The target is an archaeal DUF3783 domain-containing protein.

Target sequence: MILLIGFRDDEVERIEEVLGEEVFSVGEGGLNREVSEVLSSPRDYHGYADVGGKFLIMHEIPGERVGEIVKGVKGVVGEVIPATTTPTSLRWRLSDLLEELKKEDEYFRSLRSPPNTS

Starting minibinder sequence: QSAFDEVFEKYYRAYREAVKEVFKLVANSDDDVYDMFRAVRLEPESEEDMLAGIERYEFALEKAAESGKVSKEEAEELMKTFREIKRKIEQ

Predicted starting complex, target first:
Amino acid sequence: MILLIGFRDDEVERIEEVLGEEVFSVGEGGLNREVSEVLSSPRDYHGYADVGGKFLIMHEIPGERVGEIVKGVKGVVGEVIPATTTPTSLRWRLSDLLEELKKEDEYFRSLRSPPNTS
Amino acid sequence: QSAFDEVFEKYYRAYREAVKEVFKLVANSDDDVYDMFRAVRLEPESEEDMLAGIERYEFALEKAAESGKVSKEEAEELMKTFREIKRKIEQ
């Protein structure tokens, strides 16, 4: 299952076209719910949420699809914070997970600079 | 419970060291390769989280090595390290 948070409706439609599979846009009503609750009924939380970024959450996605999905989403919006779920993160409030993903994204960006330092 | 906590800490340190080596290996890779690894959550909070991360890191290492985007020898060494950690967790 693929969740998008912080995407406009036109972006969501384009992403579904590019990926060839259904994605679920999560609105403000999902932010204070557990991730597992949103995943069990994603259409109930459909909407837009302004969360200061664009987040891609992949639940039970095969490893061969993860790279393809991230690439497809970046082709539509340029930048996205991607994550796969873990057993523990499913119990987190979605808003808390998004904040943790922002921190992890800052860490990942720091790893790529400087490129030739041993 | 106390013994369980000690076992988790031991395997968590080995896991974290292996992840550091993964990101050293892929630091200068193309975005496509790097994003396969970036999507894996870094901070496990349980042994179950570590098992999930190991599965995804092993898969990404195998694919990166098969495509010639990283050294096969270095990728194989890291995959063996992850398999060893997995084996010890699962006993």

All structures and shifts in binding described here are computed, not measured.

## Candidate 1

Binder Met36, in helix 2, grazes target Gly67, while loop residue Glu45 rests against target Thr88 and Trp92. What do Met36Gln and Glu45Tyr do together?

Computed binding goes up, and this candidate becomes the reference for further mutations. Gln36 hydrogen-bonds to the backbone of target Gly63 and Gly67 and touches Val66. Tyr45 keeps the old contacts and hydrogen-bonds to target Glu100. Either mutation could account for the gain.

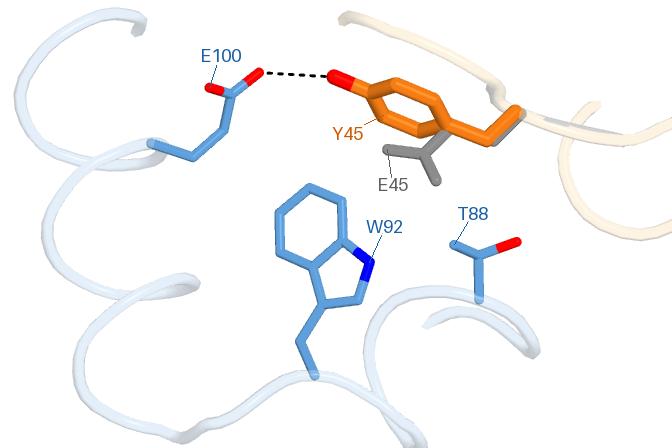
Glu45Tyr beside target Thr88, Trp92 and Glu100, with the old side chain gray, the new one orange and target residues blue. Here and below, any dashes link polar atoms that lie close in one sampled model; only those that persist from model to model count as bonds in the text.

## Candidate 2

Binder Ala39, in helix 2, touches target Pro82 and hydrogen-bonds through its backbone to Thr84. How does Ala39Gly fare?

Predicted affinity is much lower. The Thr84 bonds survive, but the Pro82 contact and binder Gln36's hydrogen bonds disappear. Removing the methyl group probably loosens both the packing and the helix.

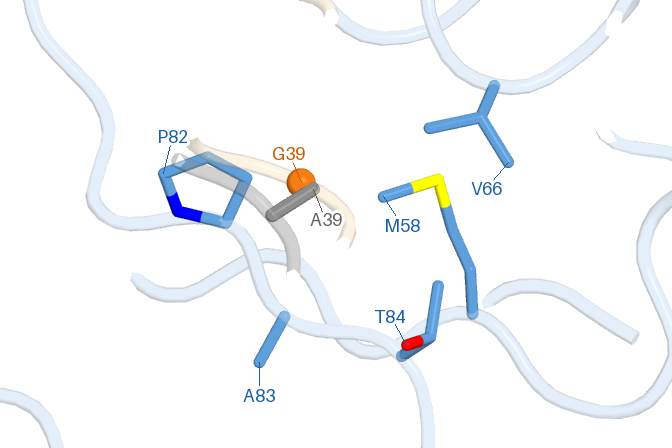
Ala39Gly near target Val66, Pro82 and Thr84.

## Candidate 3

Binder Tyr34, in helix 2, lies against target Arg112, and binder Tyr45 meets target Thr88, Trp92 and Glu100. What follows from Tyr34Arg with Tyr45Gln?

The pair is predicted to be strongly deleterious. Arg34 reaches target Phe108 but puts a positive charge beside Arg112, while Gln45 lacks the Glu100 bond. Repulsion and the lost bond may both contribute.

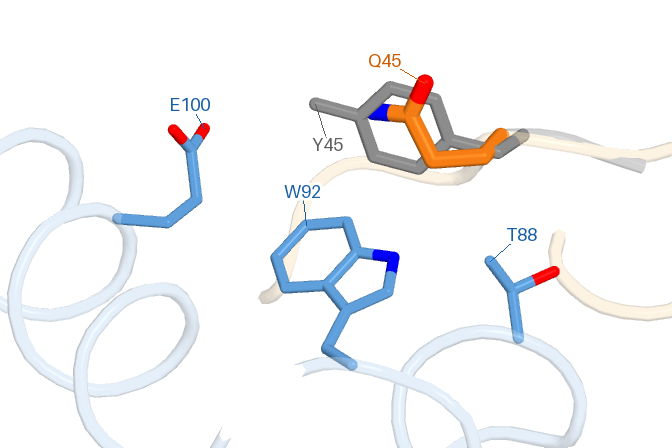
Tyr45Gln with target Thr88, Trp92 and Glu100.

## Candidate 4

In binder helix 2, Asp31 forms salt bridges with target Lys74 and Arg112. Binder Arg38 pairs with target Asp105 and touches Pro82 and Phe108. What happens with Asp31Glu and Arg38Ser?

Computed binding goes down. Glu31 keeps both bridges, whereas little Ser38 only brushes Pro82, making it the likelier cause.

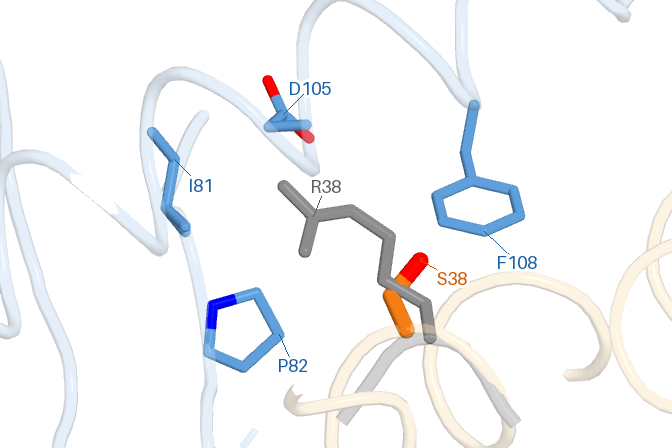
Arg38Ser facing target Pro82, Asp105 and Phe108.

## Candidate 5

Binder Asp49, in helix 3, hydrogen-bonds to the backbone and side chain of target Thr88. What is the effect of Asp49Asn?

This is a far poorer predicted binder. Its placement on the target is too uncertain to read contacts from. Possibly Thr88 needs both carboxylate oxygens as acceptors, an arrangement an amide cannot copy.

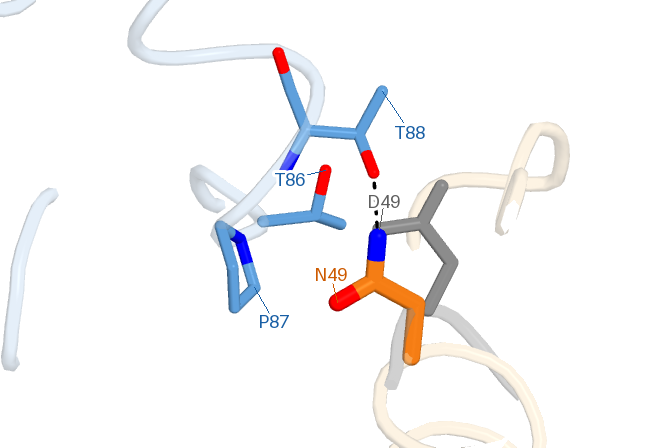
Asp49Asn near target Thr86, Pro87 and Thr88.

## Candidate 6

Binder Asp35, in helix 2, touches target Val70 and pairs with Lys74, while the binder's loop residue Leu42 skims target Glu104. How do Asp35Pro and Leu42Thr fare?

Together they are predicted to be highly damaging. Thr42 reaches target Phe108 and Pro35 retains Val70, but the salt bridge goes, as does binder Gln36's bond to target Gly67. Proline may also distort the helix, though its effect is not isolated.

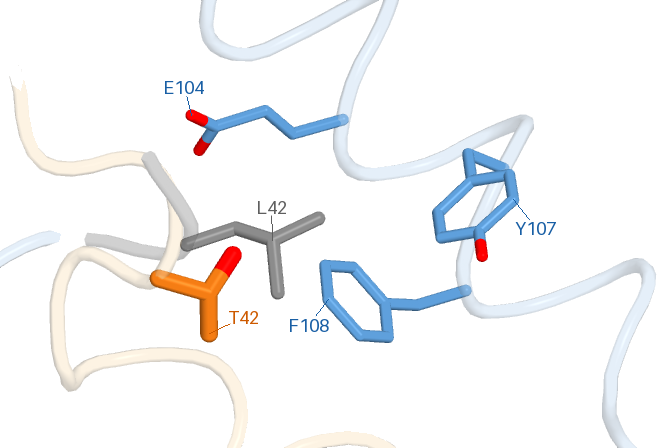
Leu42Thr beside target Glu104, Tyr107 and Phe108.

## Candidate 7

Arg41, in a binder loop, forms a salt bridge with target Glu104. What does Arg41Trp do?

Predicted affinity is lower. Trp41 hydrogen-bonds to Glu104 and lies against it and target Phe108, which apparently does not make up for the lost charge pairing.

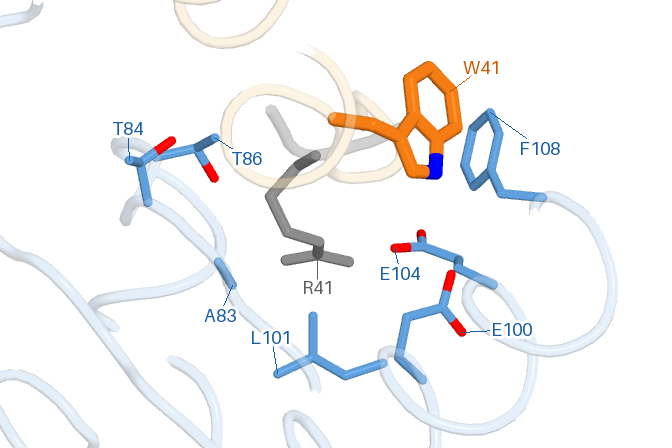
Arg41Trp among target residues including Thr86, Glu104 and Phe108.

## Candidate 8

Binder Ala39 sits against target Pro82 and Thr84, and binder Leu42 just reaches target Glu104. What comes of Ala39Val with Leu42Val?

Computed binding goes down. Val39 adds packing with target Val66, Ala83 and Thr84, and Val42 engages target Glu104 and Phe108, yet binder Gln36 loses its hydrogen bonds. Glycine at 39 also loses them, suggesting that alanine's size seats the helix best, although Val42 may contribute.

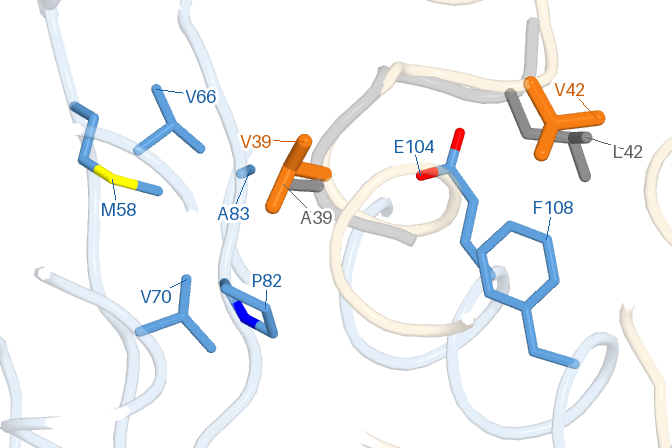
Ala39Val and Leu42Val with target Val66, Pro82, Ala83, Glu104 and Phe108.

## Candidate 9

Binder Arg38 touches target Pro82 and Phe108 and pairs with Asp105, while binder Arg41 pairs with target Glu104. What do Arg38Trp and Arg41Asn produce?

The result is a much poorer predicted binder. Trp38 spreads over target Ile81, Pro82, Asp105 and Phe108, but Asn41 makes only glancing contacts. Both salt bridges are gone, and this candidate alone cannot show which loss matters.

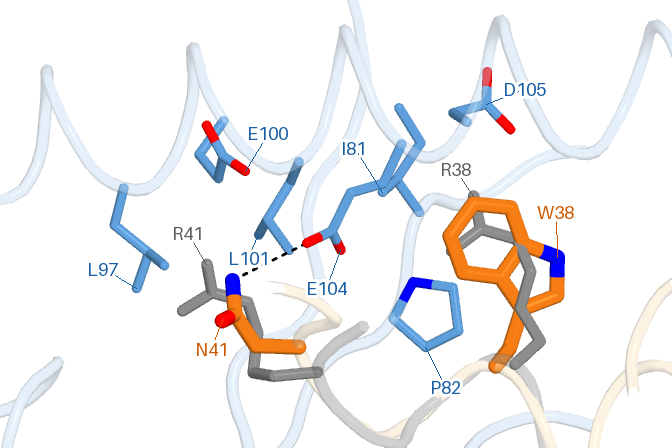
Arg38Trp and Arg41Asn near target Ile81, Pro82, Glu104 and Asp105.

## Candidate 10

Binder Arg38 still meets target Pro82, Asp105 and Phe108 in the reference. What does Arg38Trp do alone?

It is predicted to be beneficial and joins Gln36 and Tyr45 in the new reference. The ring contacts target Pro82, Glu104, Asp105 and Phe108, so broad packing seems to outweigh the salt bridge. This points to Arg41Asn, alone or in combination, as the liability in candidate 9.

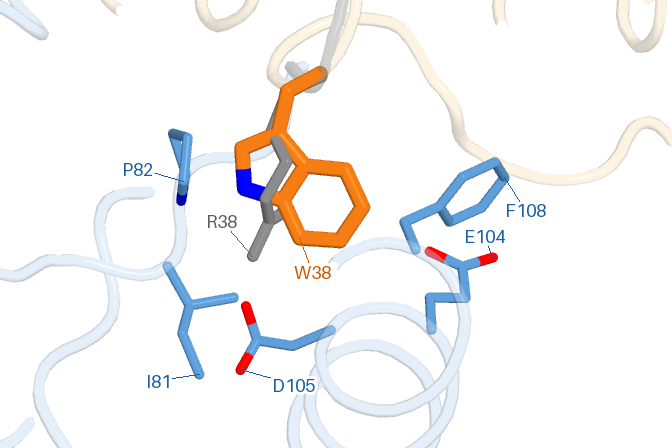
Arg38Trp with target Pro82, Glu104, Asp105 and Phe108.

## Candidate 11

Binder Tyr34 leans on target Arg112, and the binder's loop residue Glu43 grazes target Glu104. How do Tyr34Phe and Glu43Asn compare with the reference?

They are predicted to be neutral and are not kept. Phe34 holds the Arg112 contact, suggesting that the hydroxyl is dispensable. The backbone of Asn43 hydrogen-bonds to Glu104 without evident benefit.

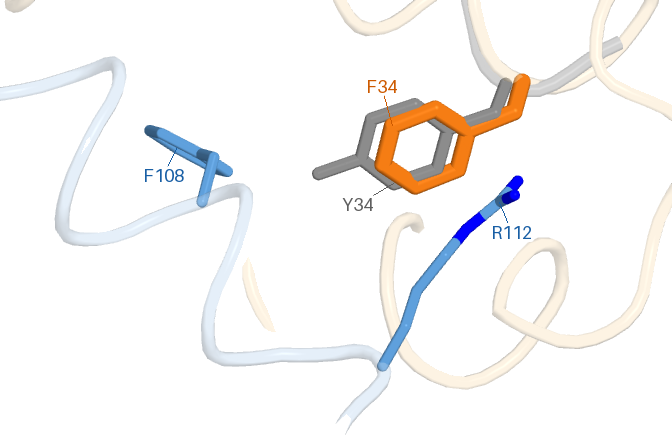
Tyr34Phe beside target Phe108 and Arg112.

## Candidate 12

Binder Ala52, in helix 3, has no consistent partner on the target. What does Ala52Val bring?

Computed binding is about the same, so the reference stands. Val52 reaches target Pro87 while binder Asp49 loses contact with target Thr86, perhaps an even trade.

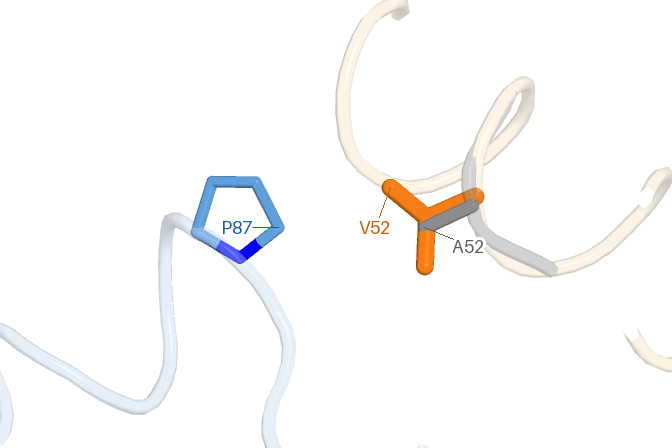
Ala52Val next to target Pro87.

## Candidate 13

Binder Asp32, in helix 2, touches and forms a salt bridge with target Lys71. Binder Trp38 covers target Pro82, Glu104, Asp105 and Phe108. What follows from Asp32Glu with Trp38Arg?

Predicted affinity is lower. Glu32 preserves the Lys71 interactions. Arg38 regains the Asp105 bridge and bonds to the backbone of target Val80, but sits near the target's positive Lys74 and Arg109. Repulsion and reduced packing would fit candidate 10, though Glu32 may share the cost.

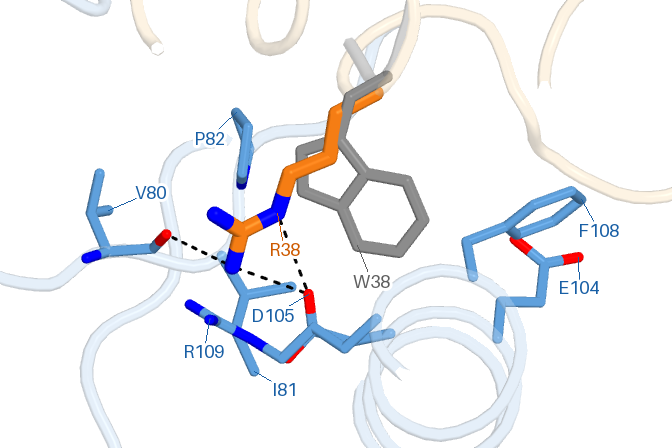
Trp38Arg near target Val80, Pro82, Asp105, Phe108 and Arg109.

## Candidate 14

Binder Asp32 pairs with target Lys71, and Val40, in the same binder helix, brushes target Thr84. What happens with Asp32Glu and Val40Phe?

The combination is predicted to be deleterious. Phe40 contacts target Val66 and Thr84, Glu32 keeps its bridge but loses its packing, and binder Gln36 loses its bond to target Gly67. The bulky ring may shift the helix, but Glu32, shared with candidate 13, could also be responsible.

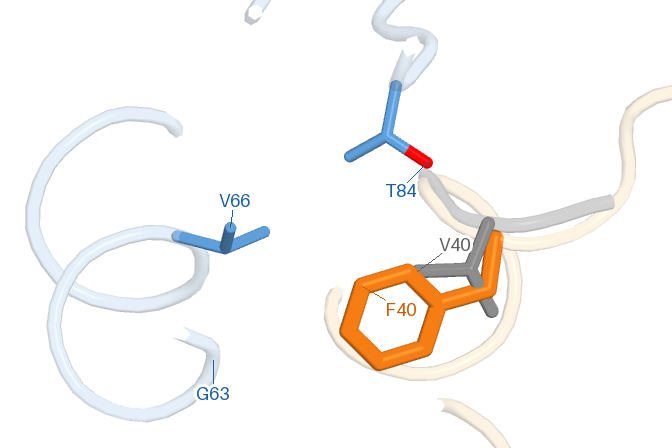
Val40Phe with target Gly63, Val66 and Thr84.

## Candidate 15

Binder Phe23, in helix 1, rests against target Phe108. How does Phe23Met fare?

Computed binding goes down sharply. Met23 still touches Phe108, so the contacts do not explain the drop. A rigid aromatic ring may suit that partner, or support the binder's fold, better than a flexible chain.

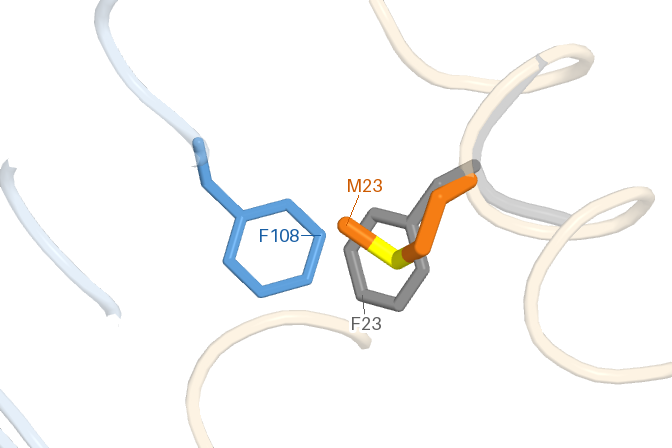
Phe23Met beside target Phe108.

## Candidate 16

Ser29, in a binder loop, hydrogen-bonds through its backbone to target Arg112. What is the effect of Ser29Arg?

It gives a poorer predicted binder. The backbone bond persists, but binder Asp32 loses its hold on target Lys71. Added positive charge may unsettle this acidic stretch where it faces basic target residues.

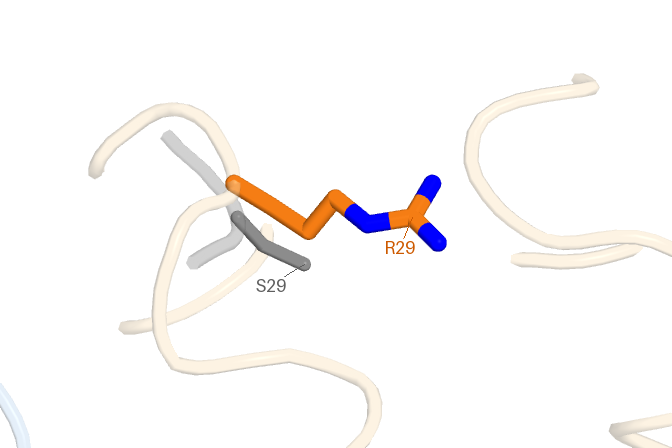
Ser29Arg, with no target residue close enough to be drawn.

## What the target wants

The best design is candidate 10, which carries Met36Gln, Arg38Trp and Glu45Tyr and is a far better predicted binder than the start.

Final sequence: QSAFDEVFEKYYRAYREAVKEVFKLVANSDDDVYDQFWAVRLEPYSEEDMLAGIERYEFALEKAAESGKVSKEEAEELMKTFREIKRKIEQ

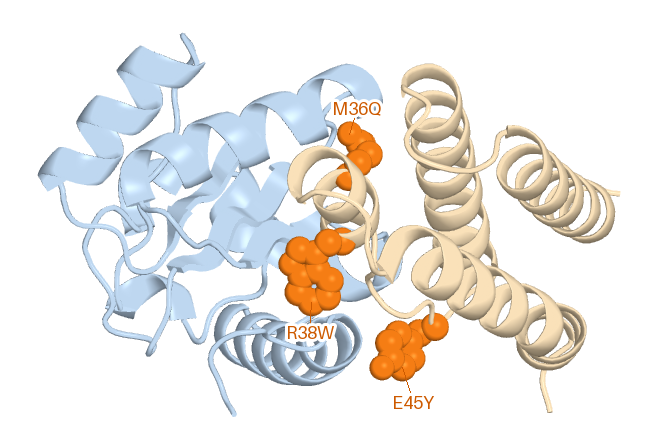
The final complex, with the target pale blue, the binder pale orange and side chains that differ from the start as orange spheres.

The predictions favor a binder with acidic residues at 31, 32 and 35 facing target Lys71, Lys74 and Arg112, arginine at 41 for target Glu104, and aspartate at 49 for target Thr88. They also favor aromatic rings: binder Phe23 and Trp38 around target Phe108, and tyrosine or phenylalanine at 34 against target Arg112. Alanine appears to fit best at 39, where the binder backbone bonds to target Thr84. Binder Gln36 and Tyr45 are favored as a pair, reaching the target's Gly63 and Gly67 backbone and its Thr88 and Trp92 surface, respectively.

The predictions argue against added positive charge at binder positions 29 and 34, losing the charge at 41 or 49, and glycine or proline in helix 2, although some of this evidence comes from paired mutations. Extra contacts alone are a poor guide: candidates with larger residues at 39 or 40 gain packing, yet lose hydrogen bonding from Gln36 and have lower predicted affinity.